Side-chain substitutions in a minibinder against a periplasmic protein

The target was a periplasmic protein, or possibly one domain of it, with the sequence: MIKILLFFALLTSSLYSVEMGKSGGCTLTQSNAVKIGYNNMELKEFTYTPKALSGGNFRQLFVGATLHVTLPNTHEKLFVQVLDYKPNKRIKGKPKTGKFITQFTYKGKKKIIAMDYIFDAGVMKVYAELDKATLKEVSKENKMKIWFETDVKYSLCHVK

The starting minibinder had the sequence: DMKKFLEEMKKEYEENKNDPEKAAEVIDDMKEMIDNFVDDPKERKEYQKEYQEWLKEQQKKQQ

A model of the two together, with the target as the first chain:
């Protein structure tokens, strides 16, 4: 049952990529060499599983992606899953912005967090400020900014 | 107004035709705006059709 659903989802995703290419548009490719941290500290123990390395839009790249982080202070595990993508209207001359709706799971508790993103000069930056109560055991500071960075490159658009 | 936005994006495309990555970003901006900010399905389909016709026209010009 689960194997069949995963197989079908993979086939559907592949078909979407082909249809997007035929109907026009661009291919976006994200780097799997990502950076994650909080405040000024980059975290080293994590596993990032992208939804797709290549796709037709940020939704196809990121919605469904997961992140497993081992927190350095407590060695507790933080799990993050991207649930949705909500872009802002583009403003000419400004970076692309919007929100990724995520679910954080920590010590068996789940919380929905809308993380801001800024895409500028080929770099996708995603971040949220968390209150101390949400991830209290991760930082001694009253404010904690969790952040994620990866490169995203536009490849050939099908103008032909 | 979506129509005005798309006209501005077509001009930005012309300004950036010799920068493939920038031109690709402009094409993606047009598609993203239509797909995410035209709520009426019938109106959205009409803009999507106009967008694809514009792309096809650009394809003929580029060889």

All structures and effects on binding described here were computed, and none was measured.

The first trial made the substitution Q59Y in the binder's third helix, where Gln59 rested against the target's Val159. In this variant, the predicted interaction with the target was preserved. The tyrosine packed against the target's Cys157, His158 and Val159 and hydrogen-bonded to the backbone of that loop, but the added contacts brought no evident gain. The starting design remained the incumbent, the best design so far.

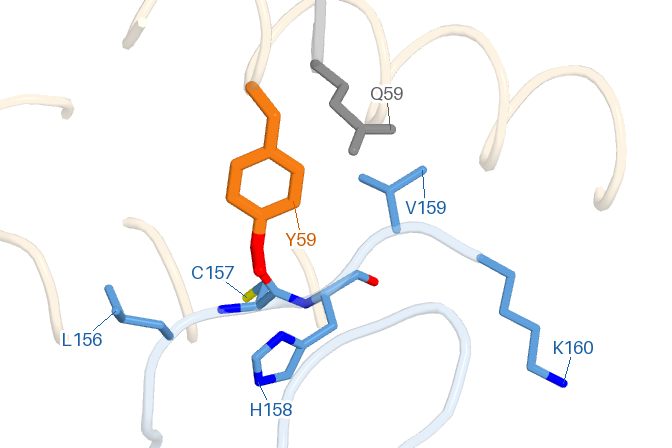
Q59Y beside target residues Leu156 to Lys160, with the old side chain in gray, the new one in orange and the target's residues in blue. These views use one predicted model apiece and draw its polar contacts as dashes; the discussion ignores those that don't recur across predictions.

The second trial introduced A24V+E25D into the second helix. Ala24 lay against the target's Cys26, Tyr154 and Cys157, and Glu25 against its Lys96 and Tyr154. The binder bearing both substitutions underperformed the incumbent in the prediction and was discarded. It could not be placed reliably on the target. Valine may have crowded a close fit, and both new residues favor helices less than the old ones, but their effects could not be separated.

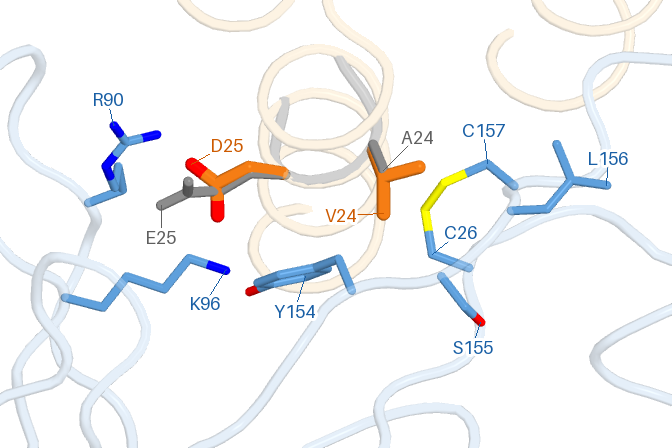
A24V+E25D, laid onto the earlier design's pose, near the target's Cys26, Lys96, Tyr154 and Cys157.

Next, Q63N shortened the binder's C-terminal residue, which had no lasting contact with the target. The substitution probably left the modelled binding just as tight, and it was not kept. Asn63 was similarly uninvolved, although the binder's Lys56 now touched the target's Val159.

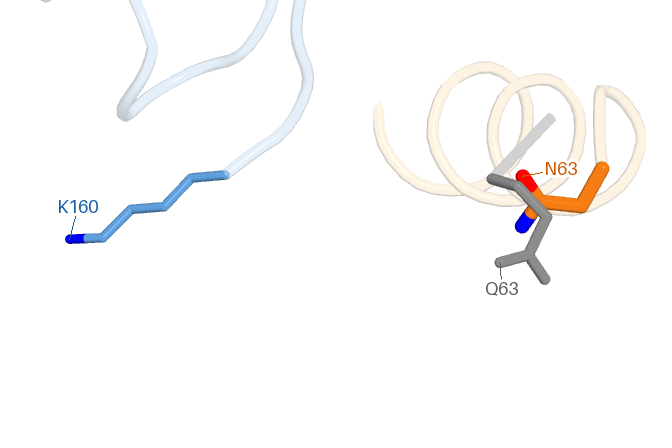
Q63N with the target's Lys160.

Q52N shortened a side chain in the third helix that only grazed the target's Ser23. Set against the incumbent, this variant was a stronger predicted binder and took its place. Asn52 packed against Ser23 and hydrogen-bonded to the backbone of the target's Gly24. The shorter side chain presumably held its amide at a better distance from this loop.

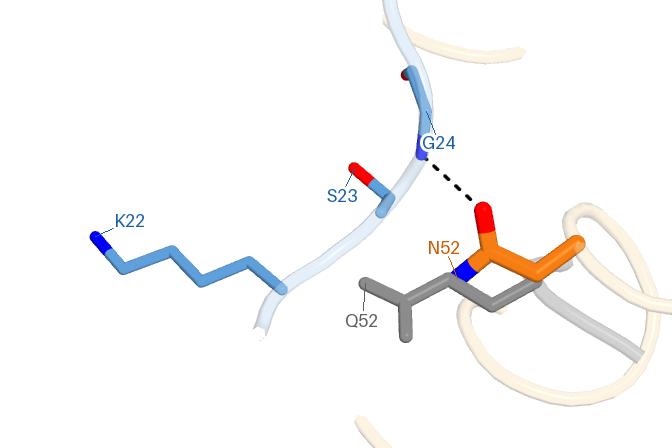
Q52N beside the target's Lys22, Ser23 and Gly24.

E21R reversed the charge of Glu21, a second-helix residue lying against the target's Tyr154. The computed interaction was preserved, and the incumbent stood. Arg21 found no steady partner, while the binder's Met9 lost contact with the target's Lys92 and its Asp28 lost a hydrogen bond to Tyr154. These interactions appeared to be dispensable.

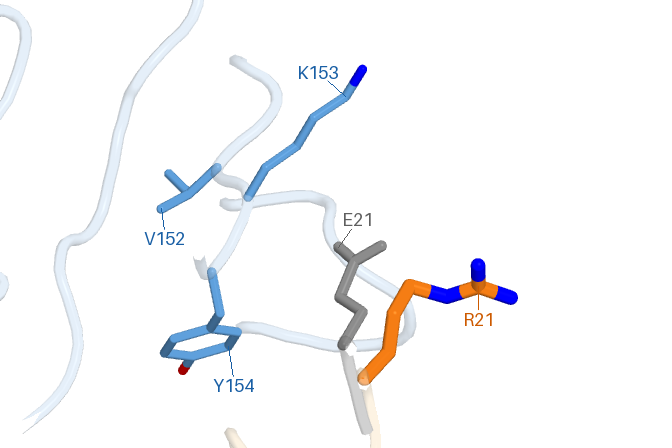
E21R near the target's Val152, Lys153 and Tyr154.

E32T altered the middle of the second helix, where Glu32 hydrogen-bonded to the target's Tyr85, packed against Tyr85 and Pro87, and formed a salt bridge with Lys96. The binder bearing E32T was predicted to underperform the incumbent and was rejected. Threonine scarcely reached Tyr85 and Pro87, and the binder's Gln59 lost a hydrogen bond to the backbone of the target's Val159. A short, neutral side chain apparently could not replace a carboxylate reaching both a hydroxyl and an amine.

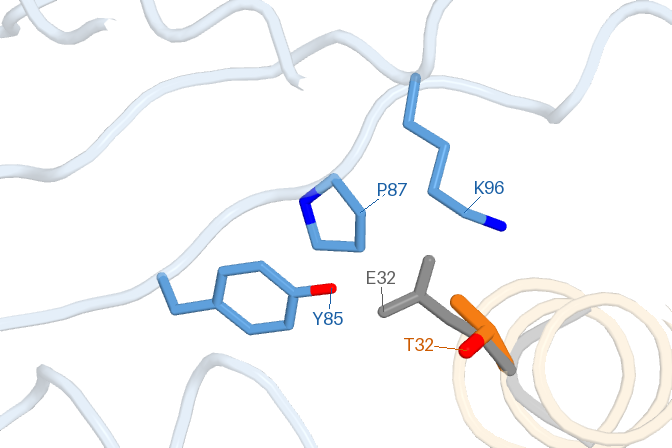
E32T with the target's Tyr85, Pro87 and Lys96.

In the first helix, F5W enlarged an aromatic residue that leaned on the target's Arg90. The modelled binding probably stayed just as tight, and Phe5 was retained. Tryptophan kept the packing and added a hydrogen bond to the Arg90 backbone, to no apparent advantage.

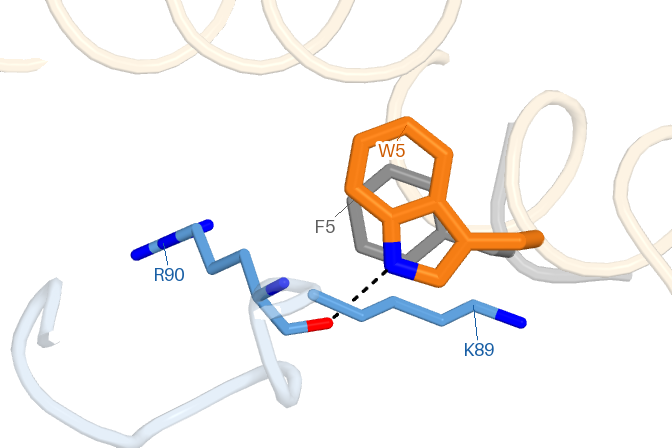
F5W beside the target's Lys89 and Arg90.

N36Y replaced Asn36, a second-helix residue that touched the target's Pro87. The variant was a stronger predicted binder than the incumbent and succeeded it, carrying Q52N+N36Y. Tyr36 packed against the target's Tyr85 and Pro87 and hydrogen-bonded to its Arg59, while the binder's Met9 came away from the target's Lys92. The broad aromatic face likely covered the tyrosine and proline rings better than a small amide could.

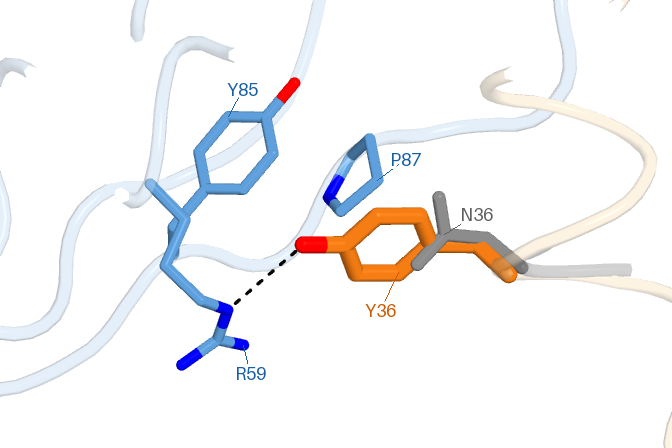
N36Y with the target's Arg59, Tyr85 and Pro87.

Y36L then put an aliphatic side chain in place of this tyrosine, with its contacts to the target's Arg59, Tyr85 and Pro87. The predicted interaction was greatly weakened, and Tyr36 stayed. Leucine reached only Pro87. The binder's Glu32 also stopped packing against Tyr85, and Asp28 lost its hydrogen bond to the target's Tyr154, although Glu21 gained contact with the target's Lys153. Hydrophobicity alone seemed insufficient here.

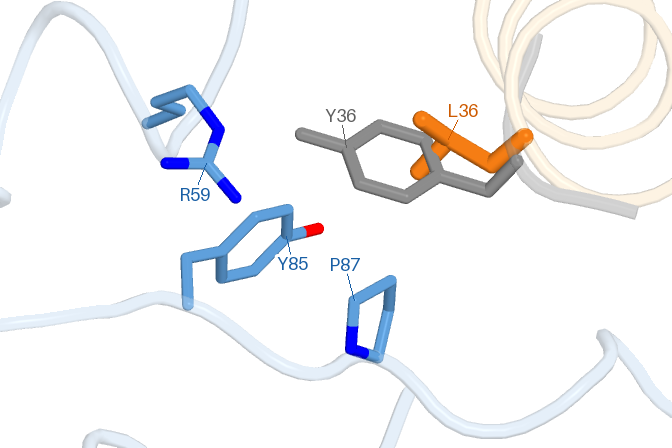
Y36L with the target's Arg59, Tyr85 and Pro87.

Y36Q exchanged the same ring for a flexible amide. This binder underperformed the incumbent in the prediction and was set aside. Glutamine also touched only the target's Pro87, and the salt bridge between the binder's Glu32 and the target's Lys96 disappeared. Hydrogen-bonding capacity apparently did not make up for the ring's shape and reach.

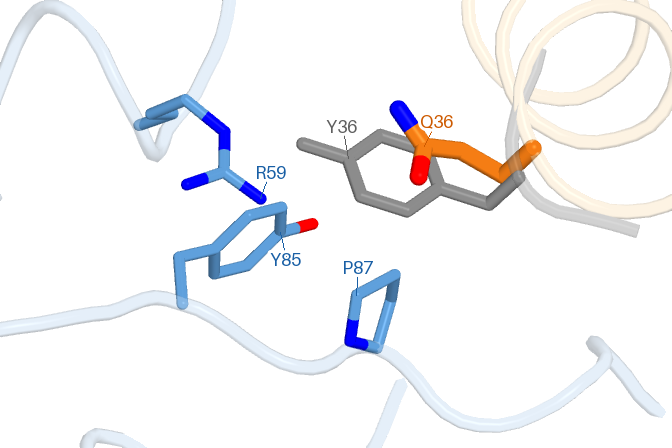
Q36 in place of Tyr36 (Y36Q), near the target's Arg59, Tyr85 and Pro87.

F5G removed the first-helix side chain that rested on the target's Arg90. The computed binding probably remained just as tight, leaving the incumbent unchanged. Glycine made no persistent contact. Since neither enlarging nor deleting the ring mattered, position 5 seemed to contribute little.

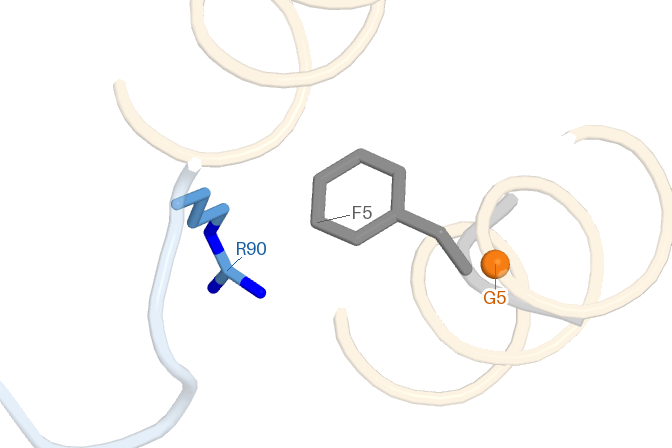
F5G beside the target's Arg90.

L55K placed a charge in the third helix, where Leu55 packed against the target's Gly24 and Val159. The variant was a weaker predicted binder than the incumbent and was dropped. Lysine hydrogen-bonded to the Gly24 backbone but gave up the packing, and the binder's Asn52 no longer lay against the target's Ser23. Nonpolar contact between these two target loops was probably worth more than the new bond.

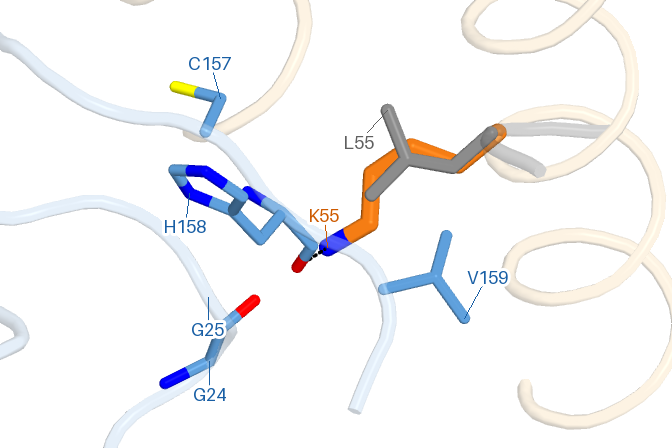
L55K among the target's Gly24, Gly25, Cys157, His158 and Val159.

F37I replaced the second-helix phenylalanine that spanned the target's Pro87, Asn88 and Lys89. The modelled interaction was greatly weakened, so Phe37 was kept. Isoleucine touched only Lys89. The binder's Met9 and Tyr36 gained packing against the target's Lys92 and Arg59, respectively, but Asn52 and Leu55 lost theirs against the target's Ser23 and Gly24. The flat ring may have helped seat the whole binder in a way that a branched side chain could not.

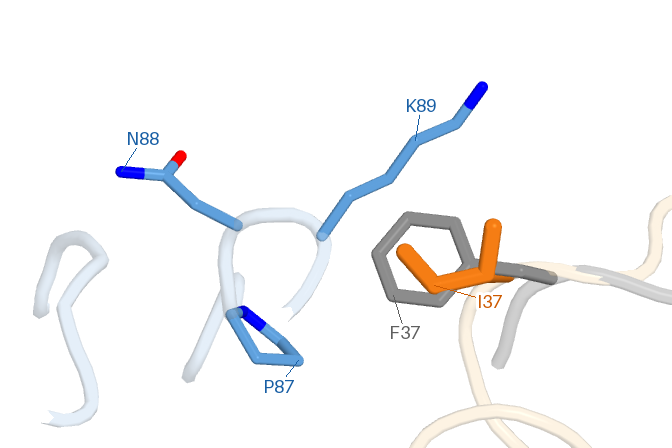
F37I beside the target's Pro87, Asn88 and Lys89.

M33A+F37N changed the same phenylalanine together with Met33, which lay one helical turn away against the target's Lys89 and Arg90. The double variant was predicted to underperform the incumbent and was not adopted. Ala33 had no steady contact, and Asn37 merely brushed Pro87 and Lys89. The binder's Ala24 also left the target's Tyr154, and Tyr36 lost its hydrogen bond to the target's Arg59. Reduced coverage of the loop was a plausible cause, but the contacts did not explain why the pair cost less than F37I.

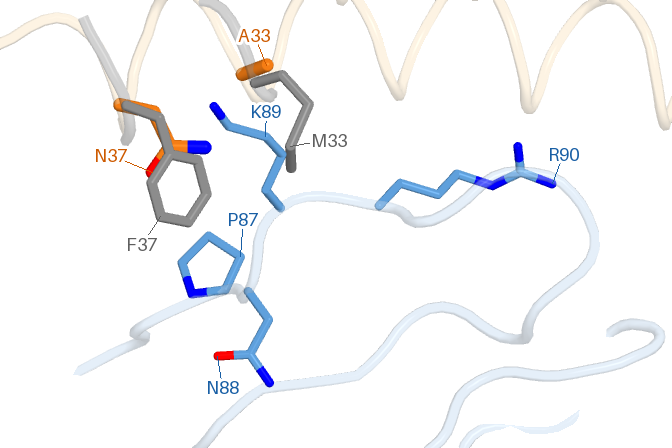
M33A+F37N along target residues Pro87 to Arg90.

Y36K introduced a positive charge where the incumbent's tyrosine met the target's Arg59, Tyr85 and Pro87. It probably left the modelled binding less tight and was rejected. Lys36 lay near the like-charged Arg59, and the binder's Glu32 lost its packing against Tyr85. Repulsion may have contributed, although the neutral replacements had also fared poorly, pointing to loss of the ring as the shared cause.

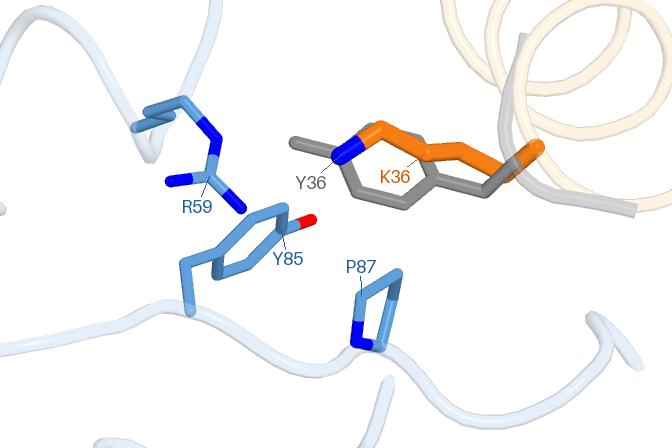
Y36K with the target's Arg59, Tyr85 and Pro87.

E25A+M33Q altered two second-helix residues: Glu25, which touched the target's Tyr154, and Met33, which packed against its Lys89 and Arg90. The variant was a stronger predicted binder and became the incumbent, with Asn52 and Tyr36 retained. Ala25 still touched Tyr154, while Gln33 kept the methionine's packing and added hydrogen bonds to the backbone of the target's Asn88 and Arg90. Those bonds or alanine's helical preference could have helped, but neither substitution was tested alone. The gain came despite the loss of hydrogen bonds from the binder's Asp28 and Tyr36 to the target's Tyr154 and Arg59, respectively, suggesting that Tyr36 mattered chiefly for its packing.

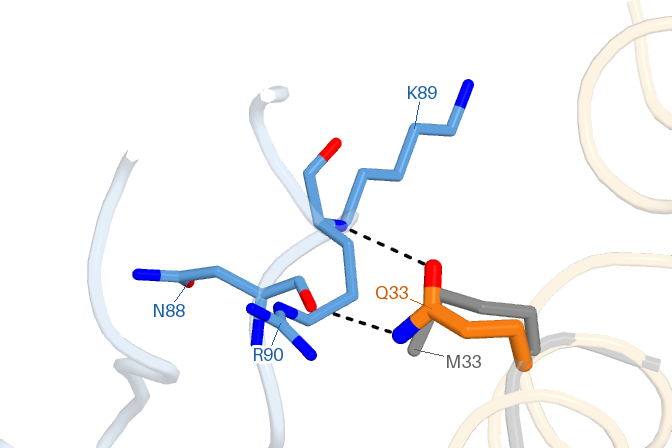
M33Q beside the target's Asn88, Lys89 and Arg90.

E32M substituted a nonpolar side chain of similar length for the glutamate that engaged the target's Tyr85, Pro87 and Lys96. The predicted interaction was greatly weakened, and Glu32 stayed. Methionine touched only Pro87, and the binder shifted. Its Ala24 met the target's Ser155 and Leu156, its Ile27 left the target's Cys157 and met Gly25, and its Gln33 lost part of its hold on the target's Asn88 and Arg90. Together with E32T, this suggested that the carboxylate helped fix the binder's position.

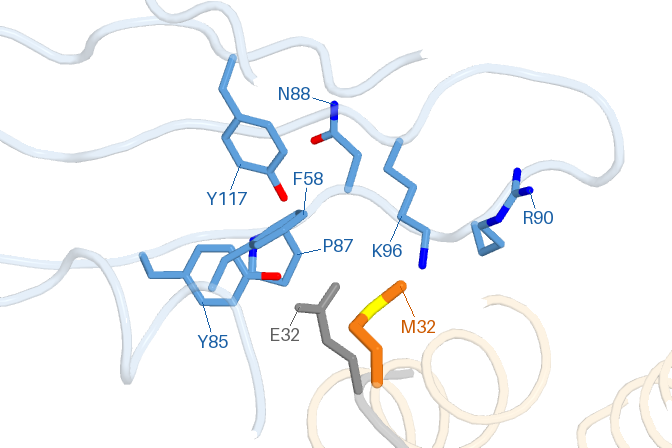
E32M among target residues including Tyr85, Pro87 and Lys96.

D29L replaced the second-helix aspartate that packed against the target's Arg90 and formed a salt bridge with it. This binder fell far short of the incumbent in the prediction and was discarded. No dependable binding arrangement emerged, so its contacts could not be assessed. Leucine would leave the arginine without that countercharge, a likely reason for the loss.

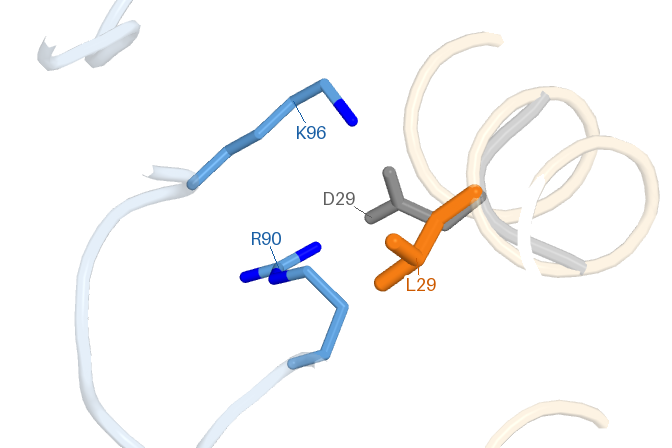
D29L, laid onto the earlier design's pose, near the target's Arg90 and Lys96.

Q33E turned the amide of Gln33, which packed against the target's Lys89 and Arg90 and bonded to its Asn88 and Arg90 backbone, into a carboxylate. The modelled binding was probably less tight, and the incumbent stood. Glu33 kept only a hydrogen bond to the Arg90 backbone. Despite the basic residues nearby, the site seemed to prefer a neutral side chain that could lie along the loop, as methionine and glutamine both had.

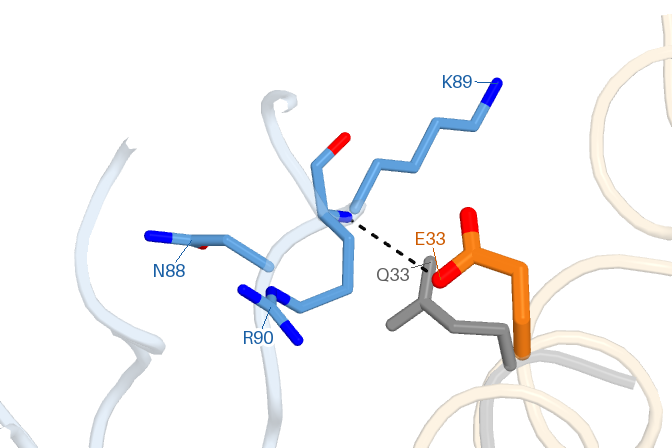
Q33E beside the target's Asn88, Lys89 and Arg90.

The best design overall carried E25A+M33Q+N36Y+Q52N. Its predicted binding was far better than that of the starting design, and its interface was modelled with confidence. Its sequence was: DMKKFLEEMKKEYEENKNDPEKAAAVIDDMKEQIDYFVDDPKERKEYQKEYNEWLKEQQKKQQ

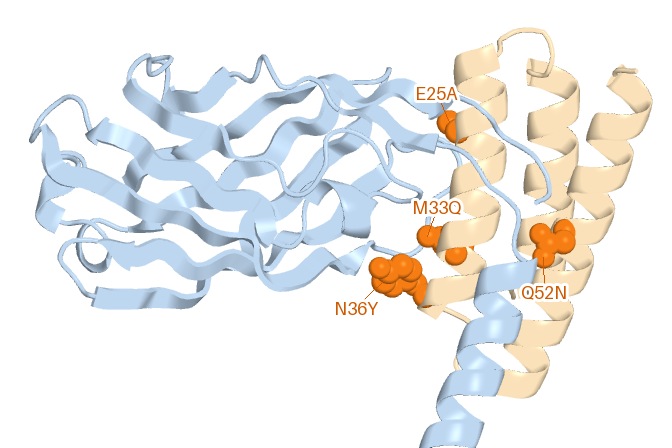
The final complex, with the target in pale blue, the binder in pale orange and the side chains that differ from the start as orange spheres.

Overall, the predictions favored a binder whose second helix carried the interface through acidic and aromatic residues. At binder position 29 they favored aspartate paired with the target's Arg90, and at 32 a glutamate reaching its Tyr85 and Lys96. Tyrosine at 36 covered the target's Tyr85 and Pro87, and phenylalanine at 37 covered its Pro87 to Lys89. A long, neutral side chain suited position 33, with glutamine present in the best design, and alanine was accommodated at both 24 and 25 against the target's Tyr154. In the third helix, asparagine at 52 and leucine at 55 were favored against the target's Ser23, Gly24 and Val159.

The predictions disfavored removing the charge at 29 or 32, replacing the ring at 36 or 37 with a nonaromatic side chain, placing glutamate at 33 or lysine at 55, and combining valine at 24 with aspartate at 25. The substitutions tried at 5, 21, 59 and 63 made little difference, even when they added contacts.